Designing a minibinder against Mahella tRNA-specific adenosine deaminase

The target is the tRNA-specific adenosine deaminase of Mahella, a member of an enzyme family that converts adenosine to inosine in tRNA.

Target sequence: MSDKIDRLYKFMSEAIKEAELAAAEGEVPIGAVVAKGDEIIGRGHNQVEGLHDATAHAEMLAIRQAMAAINDWRLDGCELYTTLEPCAMCTGAMMLCRIEQLIYGAPDLKWGCAGTLYNLPRDRRFDRNIEIIAGIGEQRCEEMLKKFFENRRNDN

The binder is an 84-residue miniprotein that presents three strands and their neighboring loops to the target.

Starting design: GNVDFSKIKGIKITIRPYTGYRDPDDKRLFVRITLRLKDDPIPRYLYFSVINEDLEEIAKMTYEELLERVKDKALELIEDYLAQ

Predicted starting complex, target first:
Amino acid sequence: MSDKIDRLYKFMSEAIKEAELAAAEGEVPIGAVVAKGDEIIGRGHNQVEGLHDATAHAEMLAIRQAMAAINDWRLDGCELYTTLEPCAMCTGAMMLCRIEQLIYGAPDLKWGCAGTLYNLPRDRRFDRNIEIIAGIGEQRCEEMLKKFFENRRNDN
Amino acid sequence: GNVDFSKIKGIKITIRPYTGYRDPDDKRLFVRITLRLKDDPIPRYLYFSVINEDLEEIAKMTYEELLERVKDKALELIEDYLAQ
Repeated sequence: MSDKIDRLYKFMSEAIKEAELAAAEGEVPIGAVVAKGDEIIGRGHNQVEGLHDATAHAEMLAIRQAMAAINDWRLDGCELYTTLEPCAMCTGAMMLCRIEQLIYGAPDLKWGCAGTLYNLPRDRRFDRNIEIIAGIGEQRCEEMLKKFFENRRNDN
Repeated sequence: GNVDFSKIKGIKITIRPYTGYRDPDDKRLFVRITLRLKDDPIPRYLYFSVINEDLEEIAKMTYEELLERVKDKALELIEDYLAQ
């Protein structure tokens, strides 16, 4: 049990590092990693502004890197860690690529589809479901978002 | 309803005012449900919000009044979790 808790925070801390990179680049501080066993096989952070691409979410970039790293679209046995509750697009991607577990930090009260507005990964009507652990590092993840938007309001 | 609560050893409901990061006029009542499980030390969190909430009205309410306002939705989420 303590090994699983340590693992959850270990990989969430890596997603948080990605979120910090997003903030340093002027992006909304959202980060994600894909883990298989003890290895991170994909990383990403929000790049919507830099890439001019509304789909360039941390989760999508981490998933794409993971699939490339193993040369397969199937991420069986993989966990996805993300600092903010994923939206409908990202939850859909996780189901399609067979992510087995989703771990997220802060809820997204406006776009969250892993429990808040909808619970797409657990909806039994889909052919595949994803196990969810919410709230790992929640306070830190929420504080990064709050600080980012407060700083930008004050800079204007 | 007839939902089996045998897996749960504790439920905590946290209720606080919330203002949106991007839009300061986006005001809500934030609700987090913490489920303590009997056989798993990792707590489970469930979330929702009450949209268009008047924060000045909320500041006048006791916790018991706030809980009464959110309890039906909270129970719905807990029952959904236990049914999966």

The site includes the target's loop carrying Pro107, Leu109 and Lys110, strand residues Tyr104 and Ala134, and a helical stretch from Glu138 to Arg153. Near the target's N-terminus, Lys4, Ile5 and Leu8 form a further patch.

Every structure here is a model, and every gain, loss or tie is a computational estimate that has not been measured. Each step makes one or more mutations in the binder and compares the variant with the reference, the best design so far, which is initially the starting design.

Step 1. In R28F/F30V/P41A/Y47W, binder Arg28 starts out hydrogen-bonded to the backbone of target Leu109. Phe30 rests on target Pro107 and Leu109, Pro41 on Met1, and Tyr47 on Tyr104, Pro107 and Glu138, with a hydrogen bond to the last. Do these mutations damage the interface? Result: Yes, predicted binding suffers, and the reference stays. Phe28 lies against target Leu109 and Lys110 without the hydrogen bond, Val30 keeps only Leu109, and Ala41 still meets Met1. Trp47 trades target Glu138 for Ala134 and a hydrogen bond to Thr116. The lost polar contacts may matter, but no single mutation can be blamed.

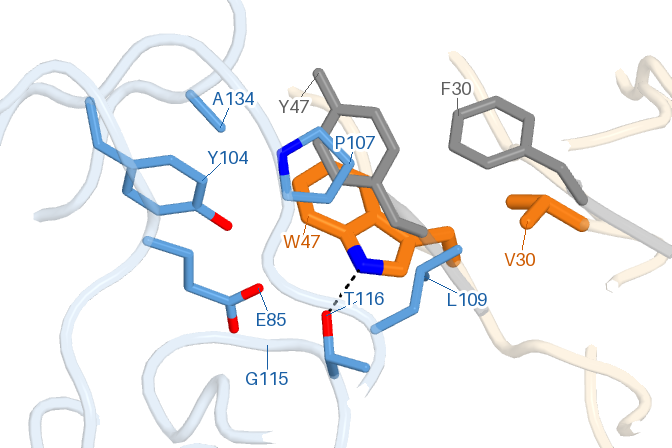
Y47W and F30V near target Tyr104, Pro107, Leu109, Thr116 and Ala134, with old side chains in gray, new ones in orange and target residues in blue. Each close-up shows one of several predicted models, with close polar atoms joined by dashes; the text follows the consensus of the predictions, so the two can differ.

Step 2. D39R reverses the charge of binder Asp39, a loop residue that only grazes target Met1. Is the binder expected to engage the target more strongly? Result: No, far less strongly in the prediction, so the reference stays. The variant cannot be placed on the target with confidence. The faint original contact does not explain so large an effect.

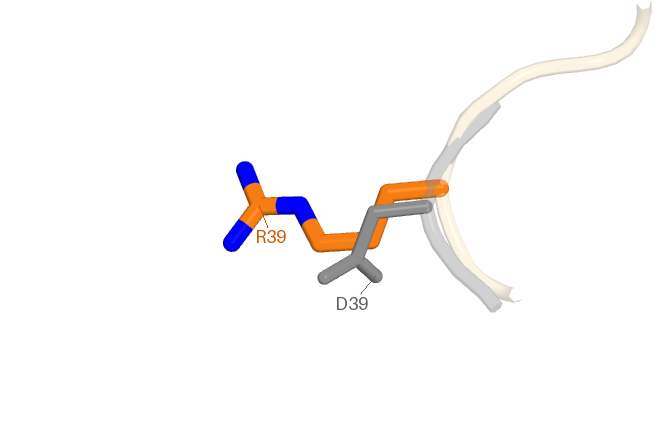
D39R, with the variant laid onto the earlier design's pose and no target residue near enough to draw.

Step 3. F30Y adds a hydroxyl to binder Phe30, which sits on the second strand against target Pro107 and Leu109. What is the effect on affinity? Result: Predicted affinity increases, and this variant becomes the reference. Tyr30 forms a hydrogen bond to target Glu138. The likely advantage is that tyrosine keeps an aromatic ring beside the nonpolar loop residues while offering a donor to the nearby carboxylate.

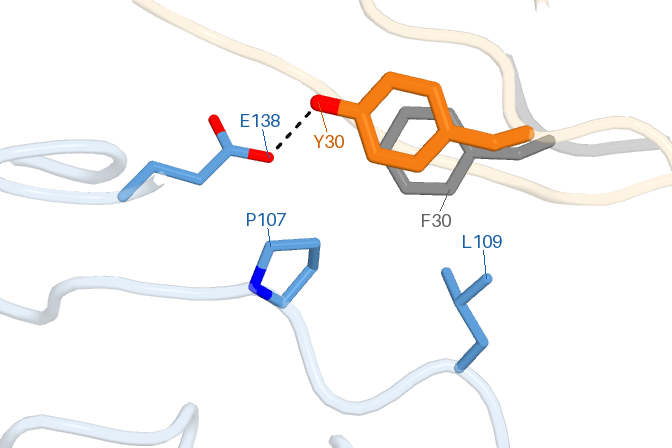
F30Y with target Pro107, Leu109 and Glu138.

Step 4. Y18W enlarges the ring of binder Tyr18, which leans on target Leu109 from the first strand. Would you call the variant a stronger or weaker binder? Result: Stronger, as modelled, and Trp18 joins Tyr30 in the reference. The tryptophan covers both Leu109 and Lys110 of the target. Its broader ring probably buries more surface, since the hydrocarbon stem of a lysine makes a good partner for an aromatic face.

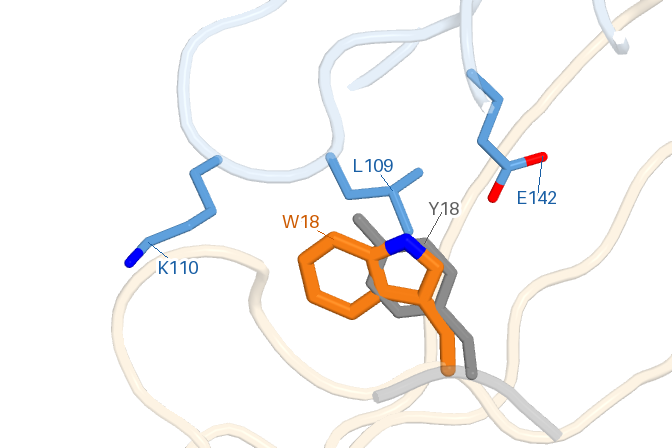
Y18W with target Leu109, Lys110 and Glu142.

Step 5. R32K replaces binder Arg32, on the second strand, which forms a salt bridge with target Glu138. Does the association become less stable? Result: No, computed stability is about the same, and the reference keeps Arg32. Lys32 makes the same salt bridge, while elsewhere the backbone of binder Ala83 gains a hydrogen bond to target Arg124. Either positive side chain appears able to serve here.

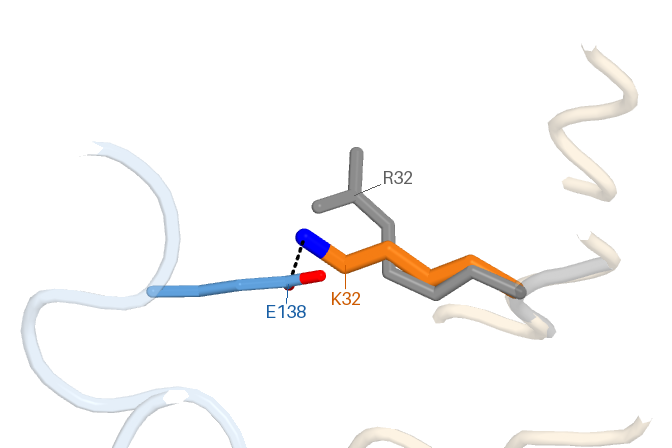
R32K with target Glu138.

Step 6. I58V shortens binder Ile58, which lies in the first helix and has no lasting contact with the target. Does this make a weaker binder? Result: No, predicted binding is essentially unchanged, and the reference stays. Val58 also stays clear of the target, so the missing methyl group presumably matters little to the interface.

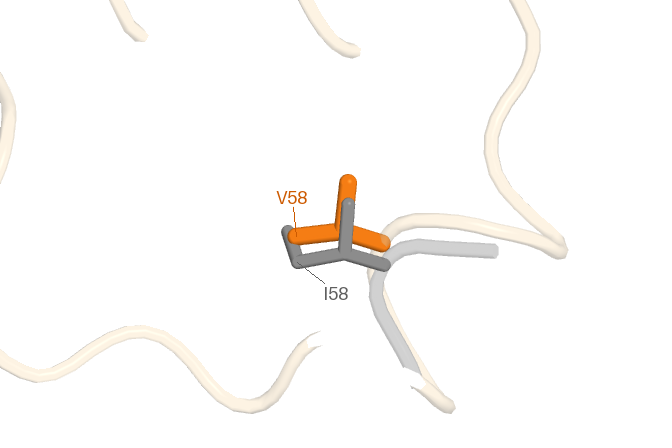
I58V, with no target residue near enough to draw.

Step 7. F48I removes the ring of binder Phe48, a third-strand residue that only brushes target Leu109 and Thr116. Does this harm the interface? Result: Yes, predicted binding suffers greatly, and the reference stays. Ile48 makes no lasting target contact, and other contacts rearrange. Binder Arg16 switches from target Glu142 to Glu138, while binder Tyr21 loses its contacts with Glu142 and Arg153 and bonds to the backbone of Pro107. Phe48 may support the binder's own structure and so position the residues that do touch the target.

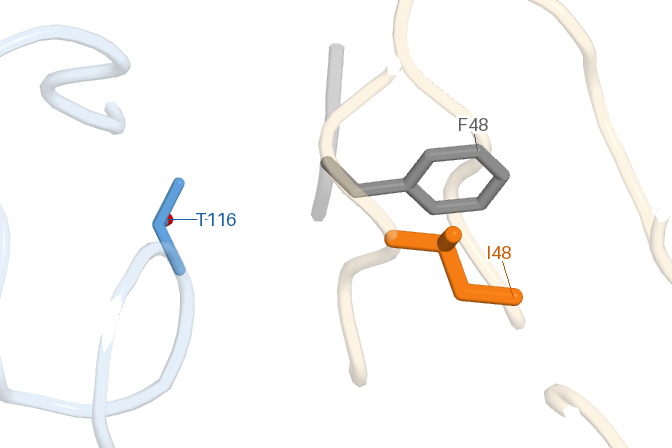
F48I with target Thr116.

Step 8. R16Y/Y30A/R32H/Y47W alters all three binder strands. Arg16 forms a salt bridge with target Glu142, and Arg32 with Glu138. Tyr30 and Tyr47 both hydrogen-bond to Glu138, with Tyr30 also touching Leu109 and Tyr47 touching Tyr104 and Pro107. Will the binder engage the target more strongly? Result: No, it is expected to bind far less strongly, and the reference stays. No reliable binding arrangement emerges. Replacing so many partners of the two target glutamates is a plausible cause, though the individual effects cannot be separated.

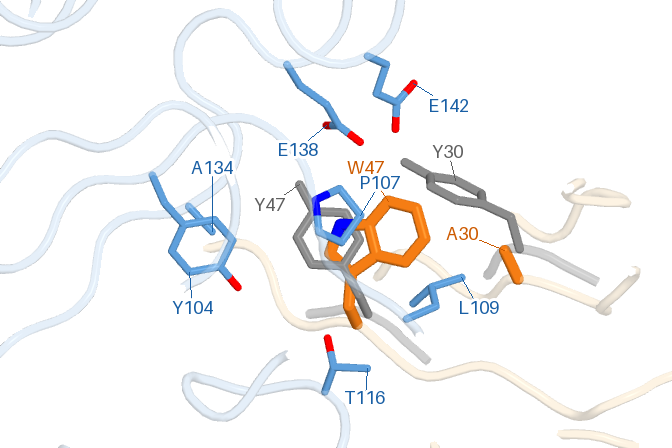
Y47W and Y30A with target Tyr104, Pro107, Leu109, Glu138 and Glu142.

Step 9. Y21S shrinks binder Tyr21, a loop residue lying along target Glu142, Leu145, Lys146 and Phe149. It also hydrogen-bonds to Glu142 and, through its backbone, to Arg153. How does affinity respond? Result: Computed affinity decreases, and the reference stays. Ser21 only skims target Lys110, Phe149 and Arg153. Binder Thr19 picks up contacts with target Glu142 and Lys146, but binder Arg28 loses its bond to Leu109. Serine is probably too small to cover this helical face.

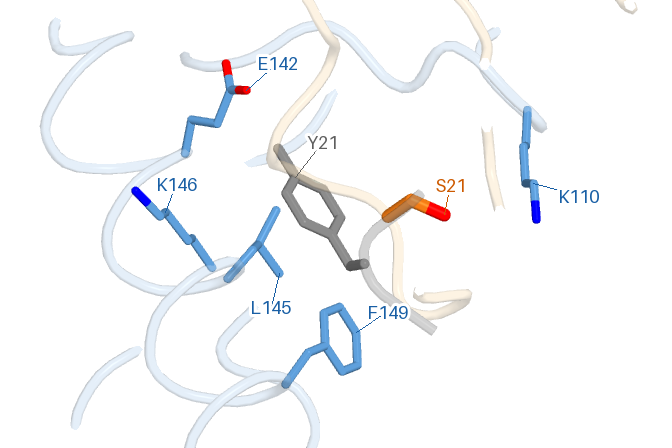
Y21S with target Lys110, Glu142, Leu145, Lys146 and Phe149.

Step 10. In V3F/R22E/I42E/Y47F, binder Val3 has no lasting target contact, Arg22 rests on target Phe149, and Ile42 nestles against Lys4, Ile5 and Leu8. Tyr47 touches Tyr104 and Pro107 and hydrogen-bonds to Glu138. Is the outcome a stronger or weaker binder? Result: Much weaker, by prediction, and the reference stays. The binder shifts on the target. Phe3 makes no lasting contact, and Glu22 keeps target Phe149 and adds a backbone bond to Arg153, but Glu42 only grazes Lys4. Phe47, lacking the hydroxyl, leaves Glu138 and sits by Tyr104, Gly115 and Ala134. The changes at 42 and 47 are plausible causes, though neither is isolated.

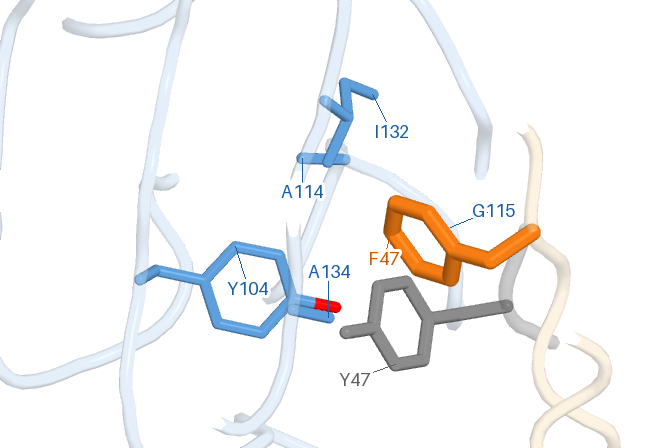
Y47F with target Tyr104, Gly115, Ile132 and Ala134, the old binder laid onto the new pose.

Step 11. Y21L/R22F/Y47I/S49I puts nonpolar side chains at four binder positions. Tyr21 spans the target helix from Glu142 to Arg153, and Arg22 touches Phe149. Tyr47 meets Tyr104, Pro107 and Glu138, and Ser49 lies against Leu109. Is the association less stable? Result: Yes, it is predicted to be far less stable, and the reference stays. The modelling finds no convincing placement for the binder. Added hydrophobicity may be a poor substitute for the shape and hydrogen bonds of the two tyrosines, but the other mutations could contribute too.

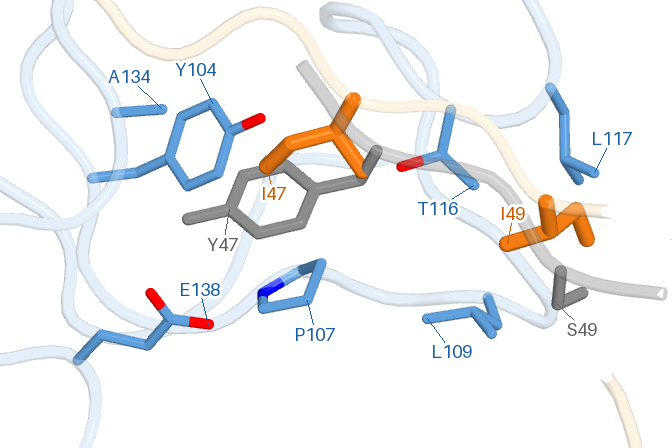
Y47I and S49I with target Tyr104, Pro107, Leu109, Thr116 and Glu138.

Step 12. R28Y replaces binder Arg28, on the second strand, which hydrogen-bonds to the backbone of target Leu109. Does this weaken the binder? Result: Yes, modelled binding is weaker, and the reference stays. Tyr28 lies against target Lys110 without that bond, and binder Trp18 loses its own contact with Lys110. As with Phe28 in step 1, a ring seems unable to replace arginine's long, flexible reach to the backbone.

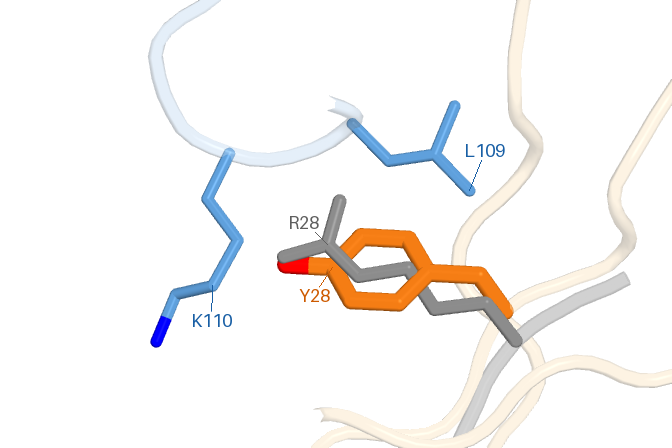
R28Y with target Leu109 and Lys110.

Step 13. P41K/Y45R/L77K/A83K adds positive charge to the binder. Pro41 touches target Met1, and Tyr45 lies over Ala134 and Gly135. In the binder's second helix, Leu77 has no lasting target contact and Ala83 only brushes Arg124. Do these mutations damage the interface? Result: No, they are predicted to benefit binding, and all four enter the reference. Lys41 only grazes target Ile5, while Arg45 rests on Ala134 and hydrogen-bonds to its backbone. Lys77 bonds to the backbone of target Gly115 and Thr116, and the backbone of Lys83 bonds to Arg124. Binder Ile42 also gains target Ile133, although binder Arg28 now sits near the like-charged Lys110. The added hydrogen bonds may explain the gain, but the credit belongs to the set.

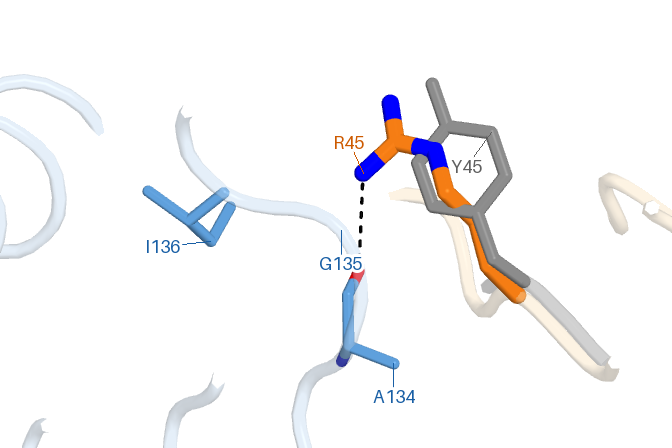
Y45R with target Ala134, Gly135 and Ile136.

Step 14. I42K places a charge at binder Ile42, a loop residue set against target Lys4, Ile5, Leu8 and Ile133. Will the binder hold the target more strongly? Result: No, far less strongly in the model, and the reference stays. Lys42 retains only target Ile5 and Ile133. A charged group probably suits this largely nonpolar patch poorly, especially beside target Lys4, and the retreat of Glu42 in step 10 fits that reading.

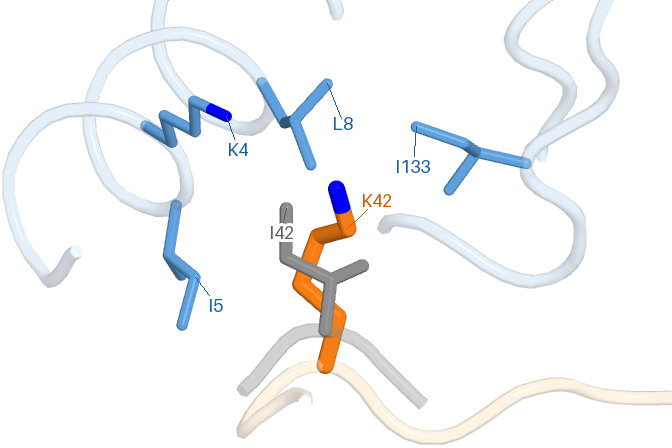
I42K with target Lys4, Ile5, Leu8 and Ile133.

Step 15. In R16Y/R44H/R45I/Q84D, binder Arg16 begins in a salt bridge with target Glu142, close to Lys146. Arg44 only skims Ile132, Arg45 bonds to the backbone of Ala134, and Gln84 touches Arg122 and makes a backbone bond to Arg124. What happens to affinity? Result: Predicted affinity falls sharply, and the reference stays. The complex cannot be modelled with confidence. Losing the Glu142 salt bridge may contribute, since step 8 also includes R16Y, but that mutation is never tested alone.

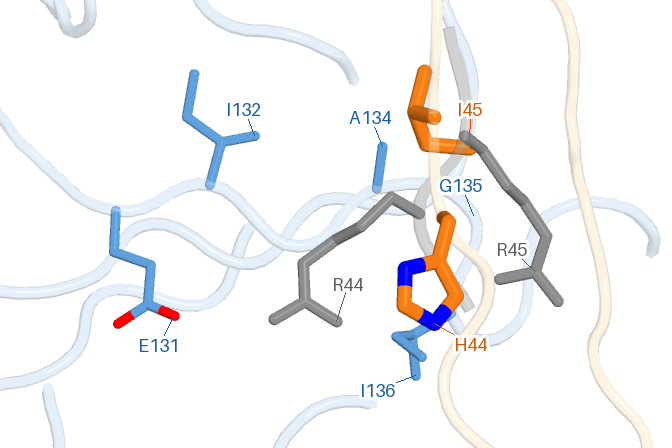
R45I and R44H with target Glu131, Ile132, Ala134, Gly135 and Ile136.

Step 16. R45K replaces binder Arg45, on the third strand, which lies on target Ala134 and hydrogen-bonds to its backbone. Would you call the variant stronger or weaker? Result: Neither; predicted binding is comparable, and the reference keeps Arg45. Lys45 still lies on Ala134 but lacks the hydrogen bond. That bond therefore seems dispensable and is unlikely to account for the gain in step 13 by itself.

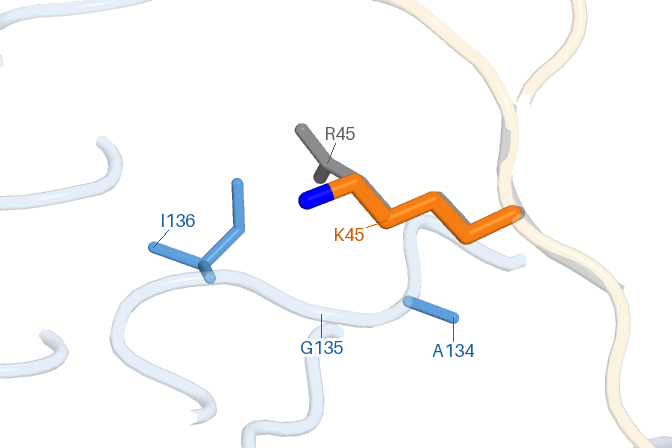
R45K with target Ala134, Gly135 and Ile136.

The best design is the reference from step 13, which carries Y18W/F30Y/P41K/Y45R/L77K/A83K. It is predicted to bind far better than the starting design, and its interface is modelled with confidence.

Final design: GNVDFSKIKGIKITIRPWTGYRDPDDKRLYVRITLRLKDDKIPRRLYFSVINEDLEEIAKMTYEELLERVKDKALEKIEDYLKQ

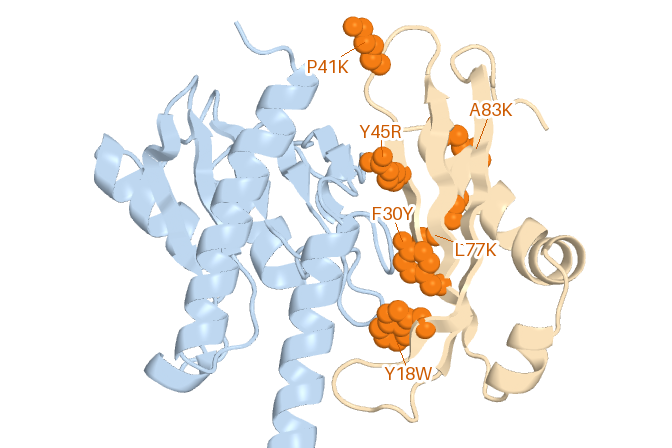
The whole final complex, with the target in pale blue, the binder in pale orange and the side chains that differ from the start as orange spheres.

The predictions favor aromatic side chains over the target's exposed nonpolar surfaces: tryptophan at binder position 18 across Leu109 and Lys110, and tyrosine at 21 along the helix from Glu142 to Phe149. Around target Glu138 they favor hydrogen-bond donors and positive charge, with tyrosine at binder position 30 and arginine or lysine at 32. Binder Tyr47, also bonded to Glu138, and Arg16, paired with Glu142, look worth keeping, though both are changed only in combinations. Binder position 28 does best with arginine reaching the backbone of target Leu109, and position 42 with a nonpolar isoleucine against target Ile5, Leu8 and Ile133. Lysines at binder positions 41, 77 and 83 with arginine at 45 are favored as a group, and lysine serves about as well at 45.

The predictions disfavor a charge at binder position 42, a ring at 28, a small side chain at 21, and replacing several partners of the target's glutamates at once. They also argue for leaving binder Asp39 and Phe48 alone: both have only faint target contacts, yet the one substitution tried at each brings a large predicted loss.